The starting design was a nanobody (VHH) that sat against a largely helical face of the Inovirus-type Gp2 protein from an unclassified Colwellia, using all three CDR loops and part of its framework. All structures and outcomes described here were predicted by a model, and none was measured in an experiment.

Target, possibly one domain of the protein: MSFKEGRNKKIMVKIFDQLFQMLRRYSKVFAIRFDLRFCLETYNNKMISKFRDRLNRRLSKKYKCDIGYVWVREQTESAETSHYHYVLFLNGHKTWKSFGFGKIIDSVCDSLNHFSPYYPKNNGYMIKRDDSKSMQRVIYRLSYLAKNESKGNRPRGVSDYGTSRLKDL

Starting nanobody: DVQLQESGGGLVQAGGSLRLSCAASGSTSRPWGQGWWRQAPGKEREFVARILIDGSTLLADSVKGRFTISIDSAENTLALQMNRLKPEDTAVYYCFAIFNGFYWGQGTQVTVSS

In silico complex, binder last:
Amino acid sequence: MSFKEGRNKKIMVKIFDQLFQMLRRYSKVFAIRFDLRFCLETYNNKMISKFRDRLNRRLSKKYKCDIGYVWVREQTESAETSHYHYVLFLNGHKTWKSFGFGKIIDSVCDSLNHFSPYYPKNNGYMIKRDDSKSMQRVIYRLSYLAKNESKGNRPRGVSDYGTSRLKDL
Amino acid sequence: DVQLQESGGGLVQAGGSLRLSCAASGSTSRPWGQGWWRQAPGKEREFVARILIDGSTLLADSVKGRFTISIDSAENTLALQMNRLKPEDTAVYYCFAIFNGFYWGQGTQVTVSS
Repeated sequence: MSFKEGRNKKIMVKIFDQLFQMLRRYSKVFAIRFDLRFCLETYNNKMISKFRDRLNRRLSKKYKCDIGYVWVREQTESAETSHYHYVLFLNGHKTWKSFGFGKIIDSVCDSLNHFSPYYPKNNGYMIKRDDSKSMQRVIYRLSYLAKNESKGNRPRGVSDYGTSRLKDL
Repeated sequence: DVQLQESGGGLVQAGGSLRLSCAASGSTSRPWGQGWWRQAPGKEREFVARILIDGSTLLADSVKGRFTISIDSAENTLALQMNRLKPEDTAVYYCFAIFNGFYWGQGTQVTVSS
């Protein structure tokens, strides 16, 4: 097995962990997929962590629920830009449309320099505990976050993904 | 095509133990995750336990300290050891597994008498 296969396994494990933590909390979970581009050279996770913190604060205030997330960094060999594949998980009883998230994400990007969001078509997914087809759809779509391979070396001790740390119930 | 088969259910006295097993057929690869949900009569299906391919586990609070989830790697067989069973544990127990999709077993009945 190559390094690529081990990275994909770690990312998929984190995606499933976040999904299960949210489904323990809520019988319906709404997932939002989006991408970010950070247009300055960076070799650490300081700016994406600032983005995550501001985003989570805004979402928690608006939806008053636990927030699950996973982001995966795809970097070029030059590290002149970083691309992030991002998924959010929220209480599906509180939200069911992707429309309002774009405005919040745009606002967070505007409050931080050098982030550009991109919203894939049909980027919202409702997942229900008792509906295996809803879970199959989201698993298929989220597997893409694990398939991209970073080019070039990353600094020692800097992860190319981040996740929420939801408490066990 | 993946198929899941539960075994080990039955009738047991309160305070007793049962061990459930779930066998997967139709795949030679290890699943990304697998575990157990249960459904009591008239209630919604509820999470019990899961184990991911990296060995990390998660159990529902109602079963922590009483249930243990494990995988026999030699046989690729999922197990749920249920100790100190209570009447409230009475339910149909469904295993699930995640390969290239999400799969459910048909369920096995666990009945705990007082």

Numbering is sequential along each chain and follows no antibody scheme. In the binder's CDR1, Trp32 lay against target Lys9, Met12 and Phe16. In CDR2, Arg50 formed a salt bridge with target Asp17, while Leu58 reached target Gln21, Arg24 and Asp168. The CDR3 residues Phe96, Ile98 and Phe102 gathered around target Phe20. Each design was built on the best one so far, called the reference, and compared with it.

The first design carried D54V, at a CDR2 aspartate that rested against target Val13. The predicted effect was negative, and the change was dropped. The binder could no longer be placed reliably. Valine might seem a natural neighbor for another valine, but this loop position may need a polar residue for its shape or its exposure to water.

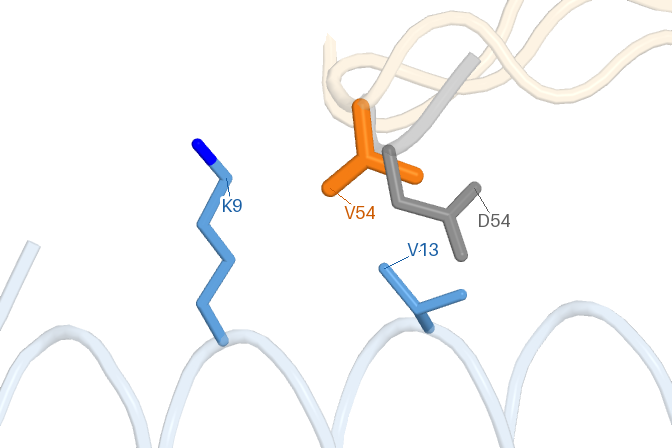
D54V near target Lys9 and Val13, with the old side chain in gray, the new one in orange and target residues in blue. Throughout, dashed lines are the polar contacts of just the one model drawn; some don't hold up in repeat predictions, and the text doesn't count them.

L52S/F102V altered two loops. Binder Leu52 had touched target Val13 and Asp17, and binder Phe102 had touched target Phe20, Met135 and Ile139. This design was predicted to bind worse than the reference. No dependable pose emerged. Both changes removed nonpolar surface, a plausible cost that could not be assigned to either alone.

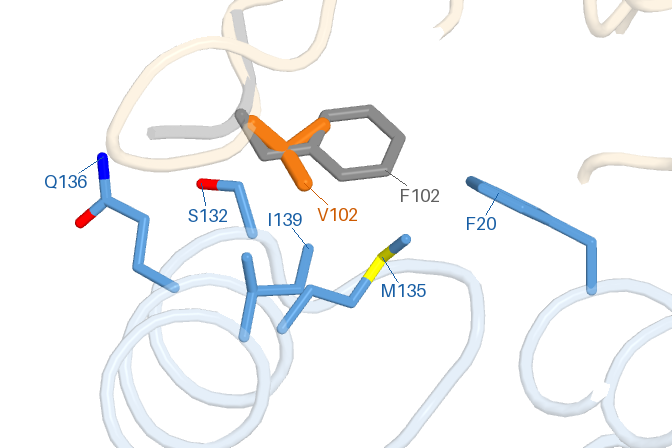
F102V with target Phe20, Met135 and Ile139.

In L59N/F102Q, the same phenylalanine was replaced along with binder Leu59, whose backbone hydrogen-bonded to target Arg24. The predicted effect was about neutral, so the starting design remained the reference. Asn59 only grazed target Arg24 and Asp168, while Gln102 lay against target Ser132 and Met135 and made a backbone hydrogen bond to the serine. That bond may have offset the lost contacts.

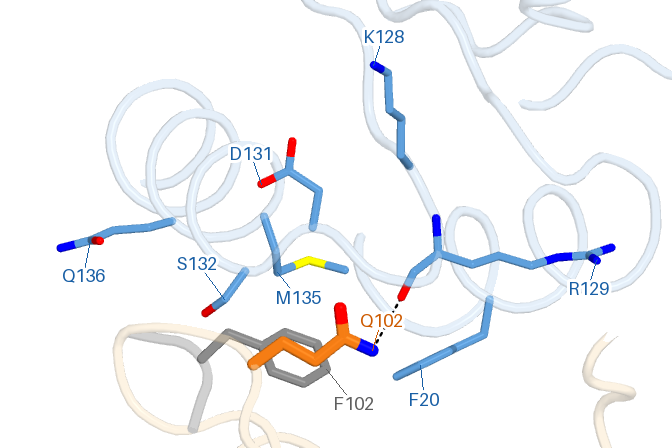
F102Q among target Phe20, Ser132, Met135 and Gln136.

R30Y/N100Y placed tyrosines in CDR1 and CDR3, where neither Arg30 nor Asn100 had held a lasting contact with the target. The pair was computed to be favorable and became the reference. Tyr30 made a backbone hydrogen bond to target Lys4, and Tyr100 settled against target Phe3 and Tyr140. Binder Trp32, Trp37 and Ile98 also gained contacts with target Arg7, Phe20 and Ile139, respectively. Extending the interface onto the target's N-terminal segment probably helped, though neither tyrosine was tested alone.

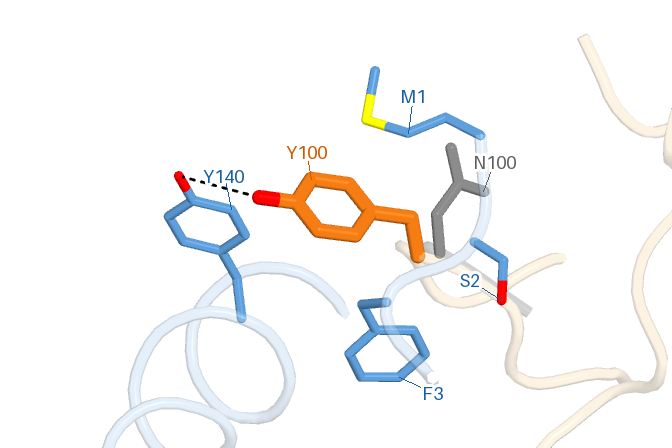
N100Y with target Met1, Ser2, Phe3 and Tyr140.

Next came W32L/D54L. Binder Trp32 now touched target Phe3, Lys4, Arg7, Lys9, Met12 and Phe16, and binder Asp54 still met target Val13. By the score, the design was far inferior. Its position on the target was uncertain. Leucine probably could not cover the surface spanned by tryptophan's flat rings, and a nonpolar residue at position 54 may again have added a cost.

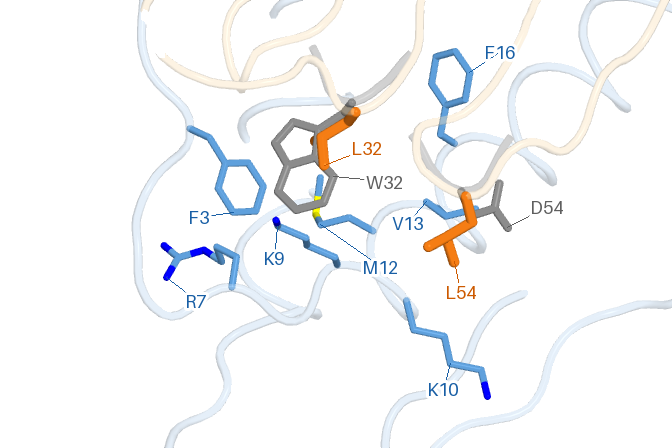
W32L/D54L with target Phe3, Lys9, Met12, Val13 and Phe16.

F99D put a negative charge in CDR3, in place of a phenylalanine that only brushed target Phe3. The design was predicted to bind better, and Asp99 joined the two tyrosines in the reference. It formed a salt bridge with target Lys4, although binder Tyr100 lost its contact with target Tyr140. A charge pair apparently offered more here than a little-used aromatic ring.

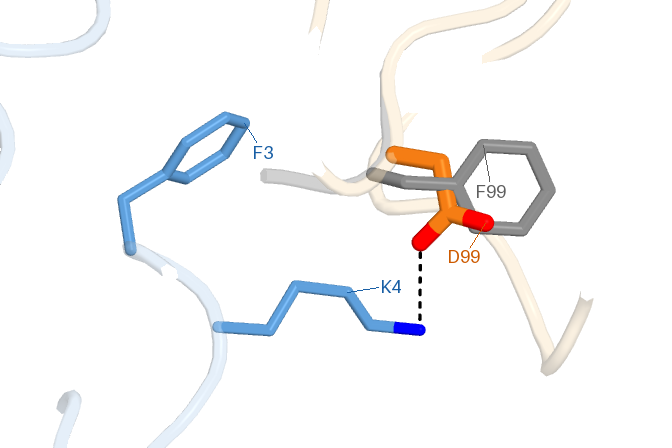
F99D beside target Phe3 and Lys4.

W32Y/L58A changed the tryptophan that spanned the target patch from Phe3 to Phe16, together with binder Leu58, which lay against target Phe20, Gln21 and Arg24. The predicted effect was strongly negative. Tyr32 kept most of the patch but not target Arg7 or Lys9, and Ala58 scarcely reached target Arg24. Binder Trp37, Phe47 and Arg50 all lost contact with target Phe20. Shortening the leucine may have loosened that cluster, but the two changes were not separated.

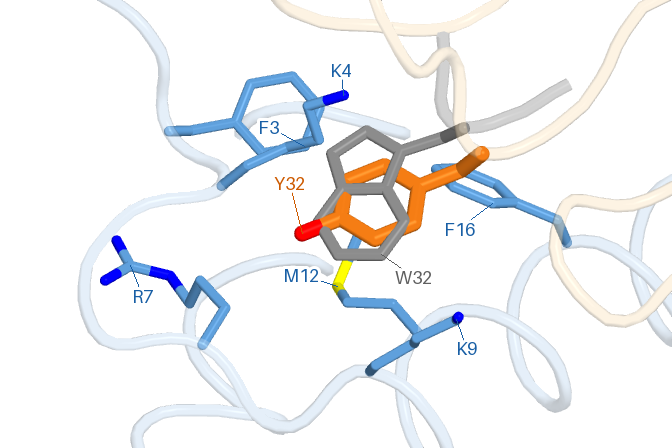
W32Y with target Phe3, Lys4, Arg7, Lys9, Met12 and Phe16.

L52F/Y100D replaced binder Leu52, then touching target Val13, Phe16 and Asp17, and binder Tyr100, then touching target Ser2. It was computed to be unfavorable and was set aside. The binder adopted a different pose, with Phe52 against target Phe20, Gln21 and Arg24, and Asp100 only skimming target Arg7 and Lys9. The larger ring may not have fitted the leucine's site, or losing the tyrosine may have freed CDR3.

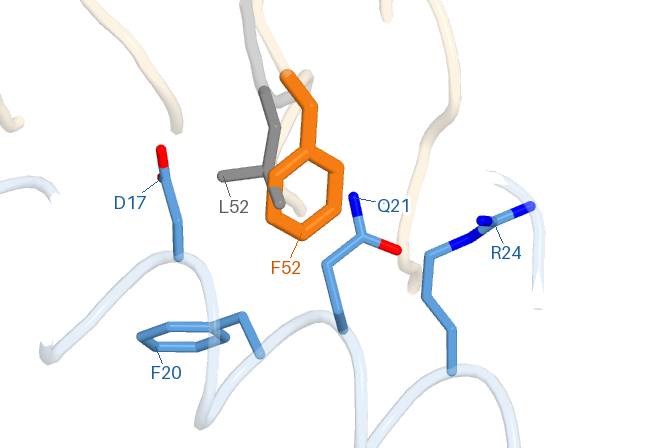
L52F with target Asp17, Phe20, Gln21 and Arg24, the old binder overlaid on the new pose.

D99L exchanged the aspartate paired with target Lys4 for leucine. Binding was predicted to be much worse, and no reliable placement was found. Loss of the salt bridge likely contributed. It may not be the whole explanation, since earlier designs had held a pose with phenylalanine here.

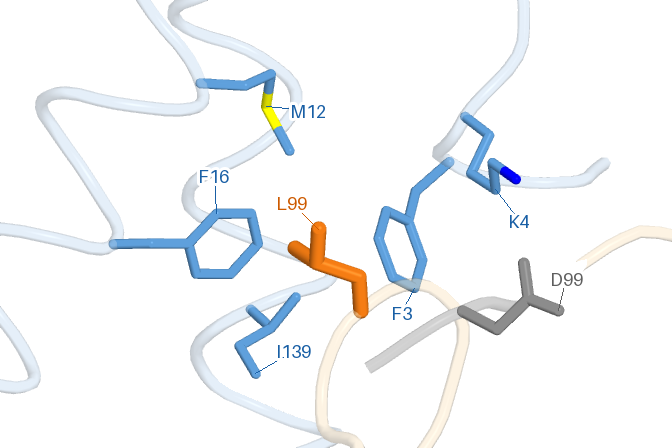
D99L overlaid on the earlier pose, with target Phe3, Lys4, Met12 and Phe16.

L58Q made a single polar substitution at the leucine lying on target Phe20, Gln21 and Arg24. The change was computed to be highly unfavorable. Gln58 had only a marginal contact with target Asp168. Contacts elsewhere rearranged: binder Glu44 gained a salt bridge with target Arg129, while binder Leu52 lost target Phe16. The result suggested that nonpolar packing at position 58 was worth more than the contacts gained.

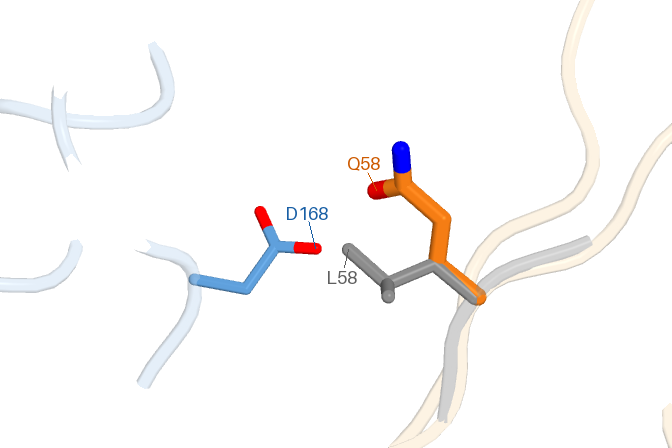
L58Q near target Asp168, the old binder overlaid on the new pose.

In L59S/F102V, the binder residues replaced were Leu59, now in only light contact with target Arg24, and Phe102, now against target Ser132, Met135 and Ile139. This design was far inferior by the score. The pose shifted, leaving Ser59 without a steady partner and Val102 just within reach of target Ile139. Binder Trp32 also lost target Lys9. Valine may be too short for position 102, though it was never tried alone.

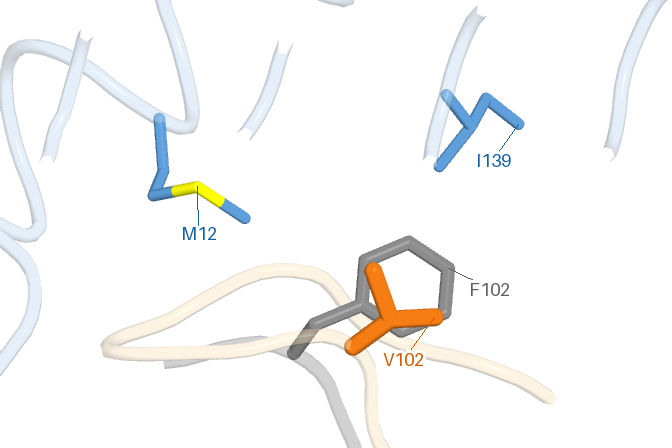
F102V with target Met12 and Ile139, the old binder overlaid on the new pose.

W32M changed only the tryptophan that contacted target Phe3, Lys4, Arg7, Lys9, Met12 and Phe16. Its predicted effect was large and negative. Met32 retained just Lys9 and Phe16 of that patch. A flexible, narrow side chain appeared to be a poor substitute for an aromatic ring, even though both are hydrophobic.

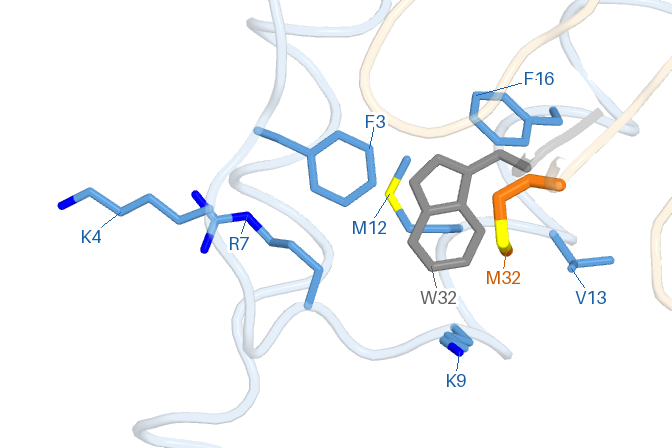
W32M with target Phe3, Lys4, Lys9, Met12 and Phe16.

L58V/I98V shortened two binder side chains by a carbon each. Leu58 had met target Phe20, Gln21 and Arg24, and Ile98 had met target Phe16, Phe20 and Ile139. The design was predicted to bind worse. Val98 kept the same partners, whereas Val58 only brushed target Arg24 and Asp168, and binder Trp37 and Phe47 lost target Phe20. The contacts pointed toward position 58 as the likelier cause, without isolating it.

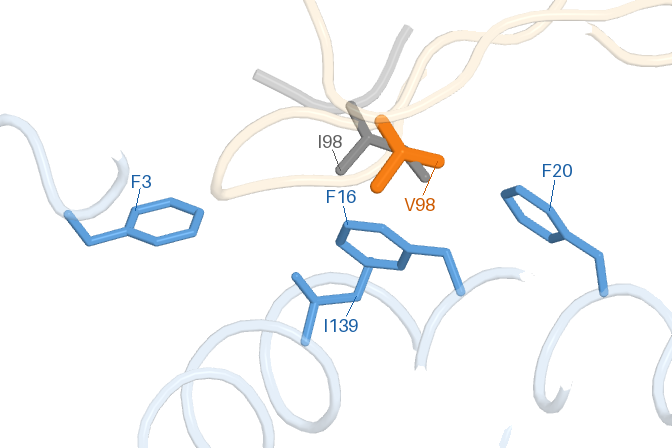
I98V among target Phe3, Phe16, Phe20 and Ile139.

L52I/F102L kept both positions hydrophobic. Binder Leu52 had rested on target Val13, Phe16 and Asp17, and binder Phe102 on target Ser132, Met135 and Ile139. The pair was computed to be very unfavorable. Ile52 no longer reached target Asp17, and Leu102 traded target Ile139 for Gln136. Binder Trp32 lost target Phe16, and binder Leu58 lost target Phe20. Side-chain shape seemed to matter at one or both sites, with effects spreading across the interface.

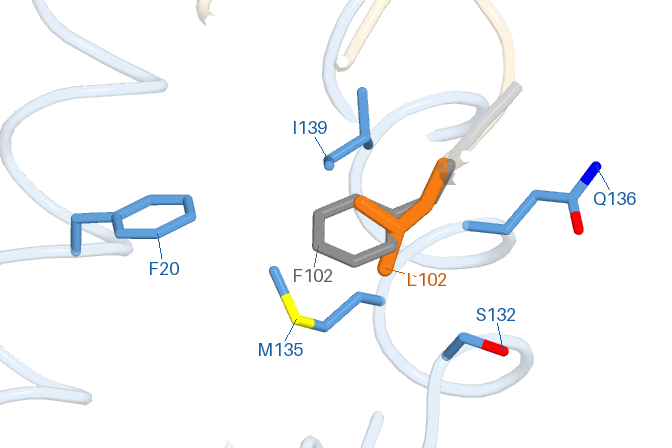
F102L with target Ser132, Met135, Gln136 and Ile139.

R50W/I53Q changed two CDR2 residues. Arg50 had paired with target Asp17 and touched target Phe20, while Ile53 had leaned on target Lys9. The predicted effect was sharply negative. The model gave no trustworthy pose from which to read new contacts. Replacing a salt bridge with a bulky ring was a plausible cause, though the glutamine may have contributed.

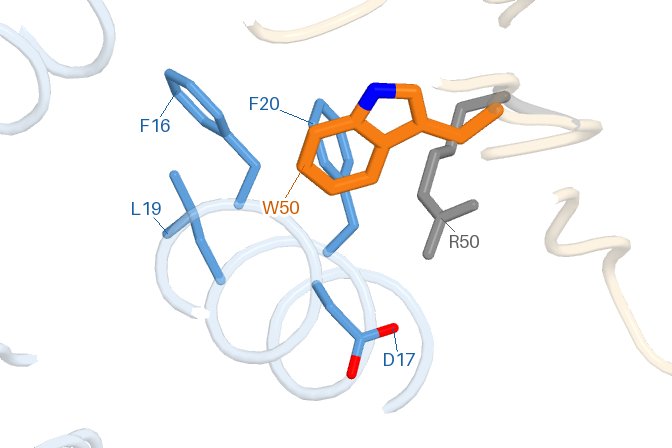
R50W overlaid on the earlier pose, with target Phe16, Asp17, Leu19 and Phe20.

L59Q/F102L revisited binder Leu59, at the edge of target Arg24, and binder Phe102, on target Ser132, Met135 and Ile139. By the score it was inferior to the reference. Gln59 kept the faint contact with the arginine, Leu102 again reached target Gln136 in place of Ile139, and binder Trp37 and Phe47 came away from target Phe20. With little altered at position 59, the leucine at 102 was the more likely source of the loss.

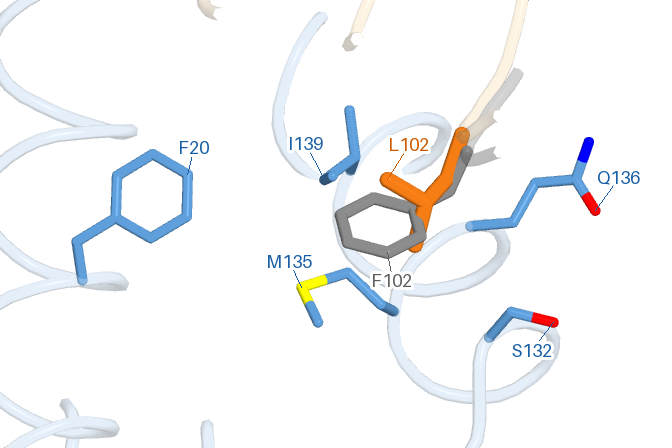
F102L beside target Phe20, Ser132, Met135, Gln136 and Ile139.

I53W/L58S enlarged the binder residue touching target Lys9 and shrank the one covering target Phe20, Gln21 and Arg24. The design was predicted to bind far worse. Trp53 still met target Lys9, and Ser58 hydrogen-bonded to target Arg24 and Asp168, but binder Trp32 lost target Arg7 and binder Trp37 lost target Phe20. Hydrogen bonds that compete with water probably did not repay the leucine's packing, although a cost from Trp53 could not be excluded.

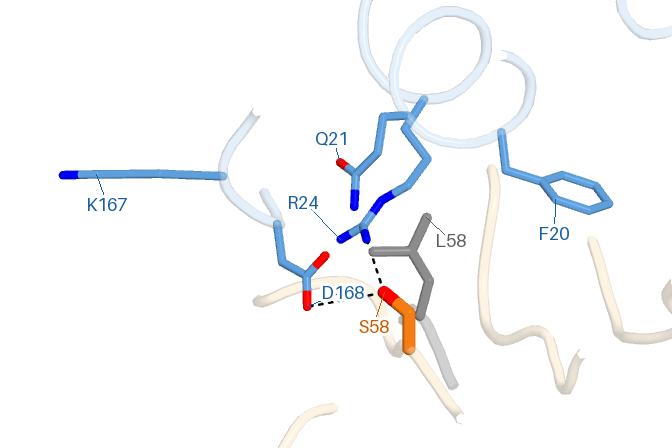
L58S with target Phe20, Gln21, Arg24 and Asp168.

W32Y/G33V changed adjacent CDR1 residues. Trp32 had covered target Phe3, Lys4, Arg7, Lys9, Met12 and Phe16, while Gly33 had no persistent contact. The design was far superior by the score and became the reference. In a shifted pose, Tyr32 lay against target Phe3, Lys4, Met12, Val13 and Phe16, and Val33 against target Phe16 and Phe20. Binder Tyr100 gained target Gln136 and Ile139, and binder Trp37 moved from target Phe20 to Arg24. Valine probably filled space that glycine had left empty, perhaps helped by the smaller ring next door. Neither change was tried alone, and the contrast with W32Y/L58A showed how much the accompanying change could matter.

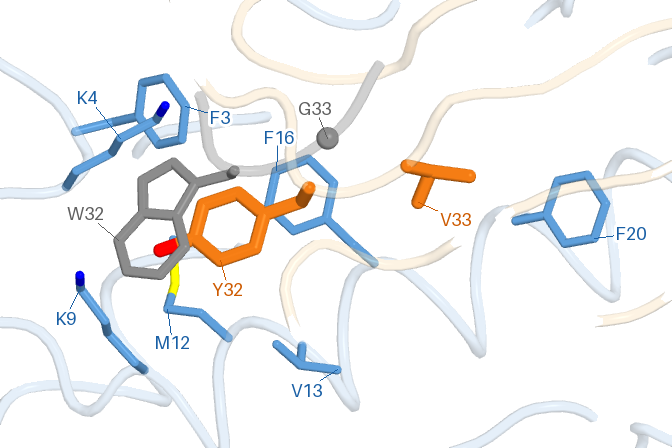
W32Y/G33V with target Phe3, Lys4, Met12, Val13, Phe16 and Phe20.

That design was the best overall. It carried R30Y/W32Y/G33V/F99D/N100Y, had a confidently modelled interface and was predicted to bind far better than the starting nanobody.

Final nanobody: DVQLQESGGGLVQAGGSLRLSCAASGSTSYPYVQGWWRQAPGKEREFVARILIDGSTLLADSVKGRFTISIDSAENTLALQMNRLKPEDTAVYYCFAIDYGFYWGQGTQVTVSS

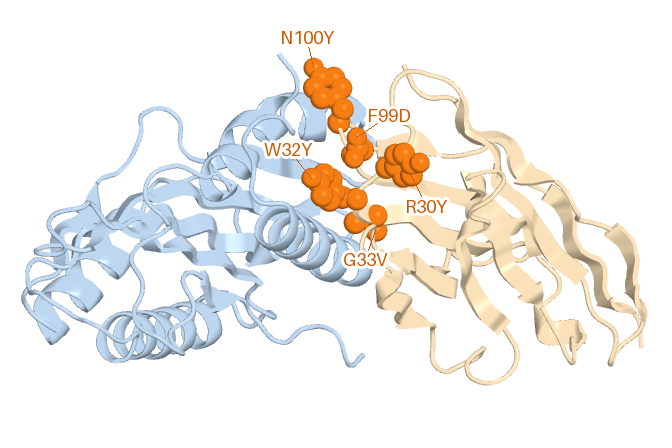
The whole final complex, with the target in pale blue, the binder in pale orange and side chains that differ from the start as orange spheres.

Overall, the predictions favored a binder that covered target Phe16 and Phe20 with closely fitting nonpolar side chains, supplied here by Val33, Phe47, Phe96 and Ile98, with an aromatic ring at position 32 alongside. Around this core they favored complementary charges: binder Asp99 for target Lys4 and, on less direct evidence, binder Arg50 for target Asp17. Tyrosines at binder positions 30 and 100, introduced together, extended the interface to the target's N-terminal segment. Leucine was the preferred residue tried at positions 52 and 58, although Leu58 was not among the final pose's main contacts. Binder Phe102 covered the region around target Ser132 and Met135, where glutamine was also tolerated in one paired change.

The predictions argued most directly against valine at binder position 54, leucine at 99, glutamine at 58 and methionine at 32, each tested alone. Paired changes also cautioned against leucine at 32, shorter side chains at 58, valine or leucine at 102, and tryptophan at 50. The designs that advanced all gave a target contact to a position that had little or none, whereas replacing residues that were already well engaged usually lowered predicted binding.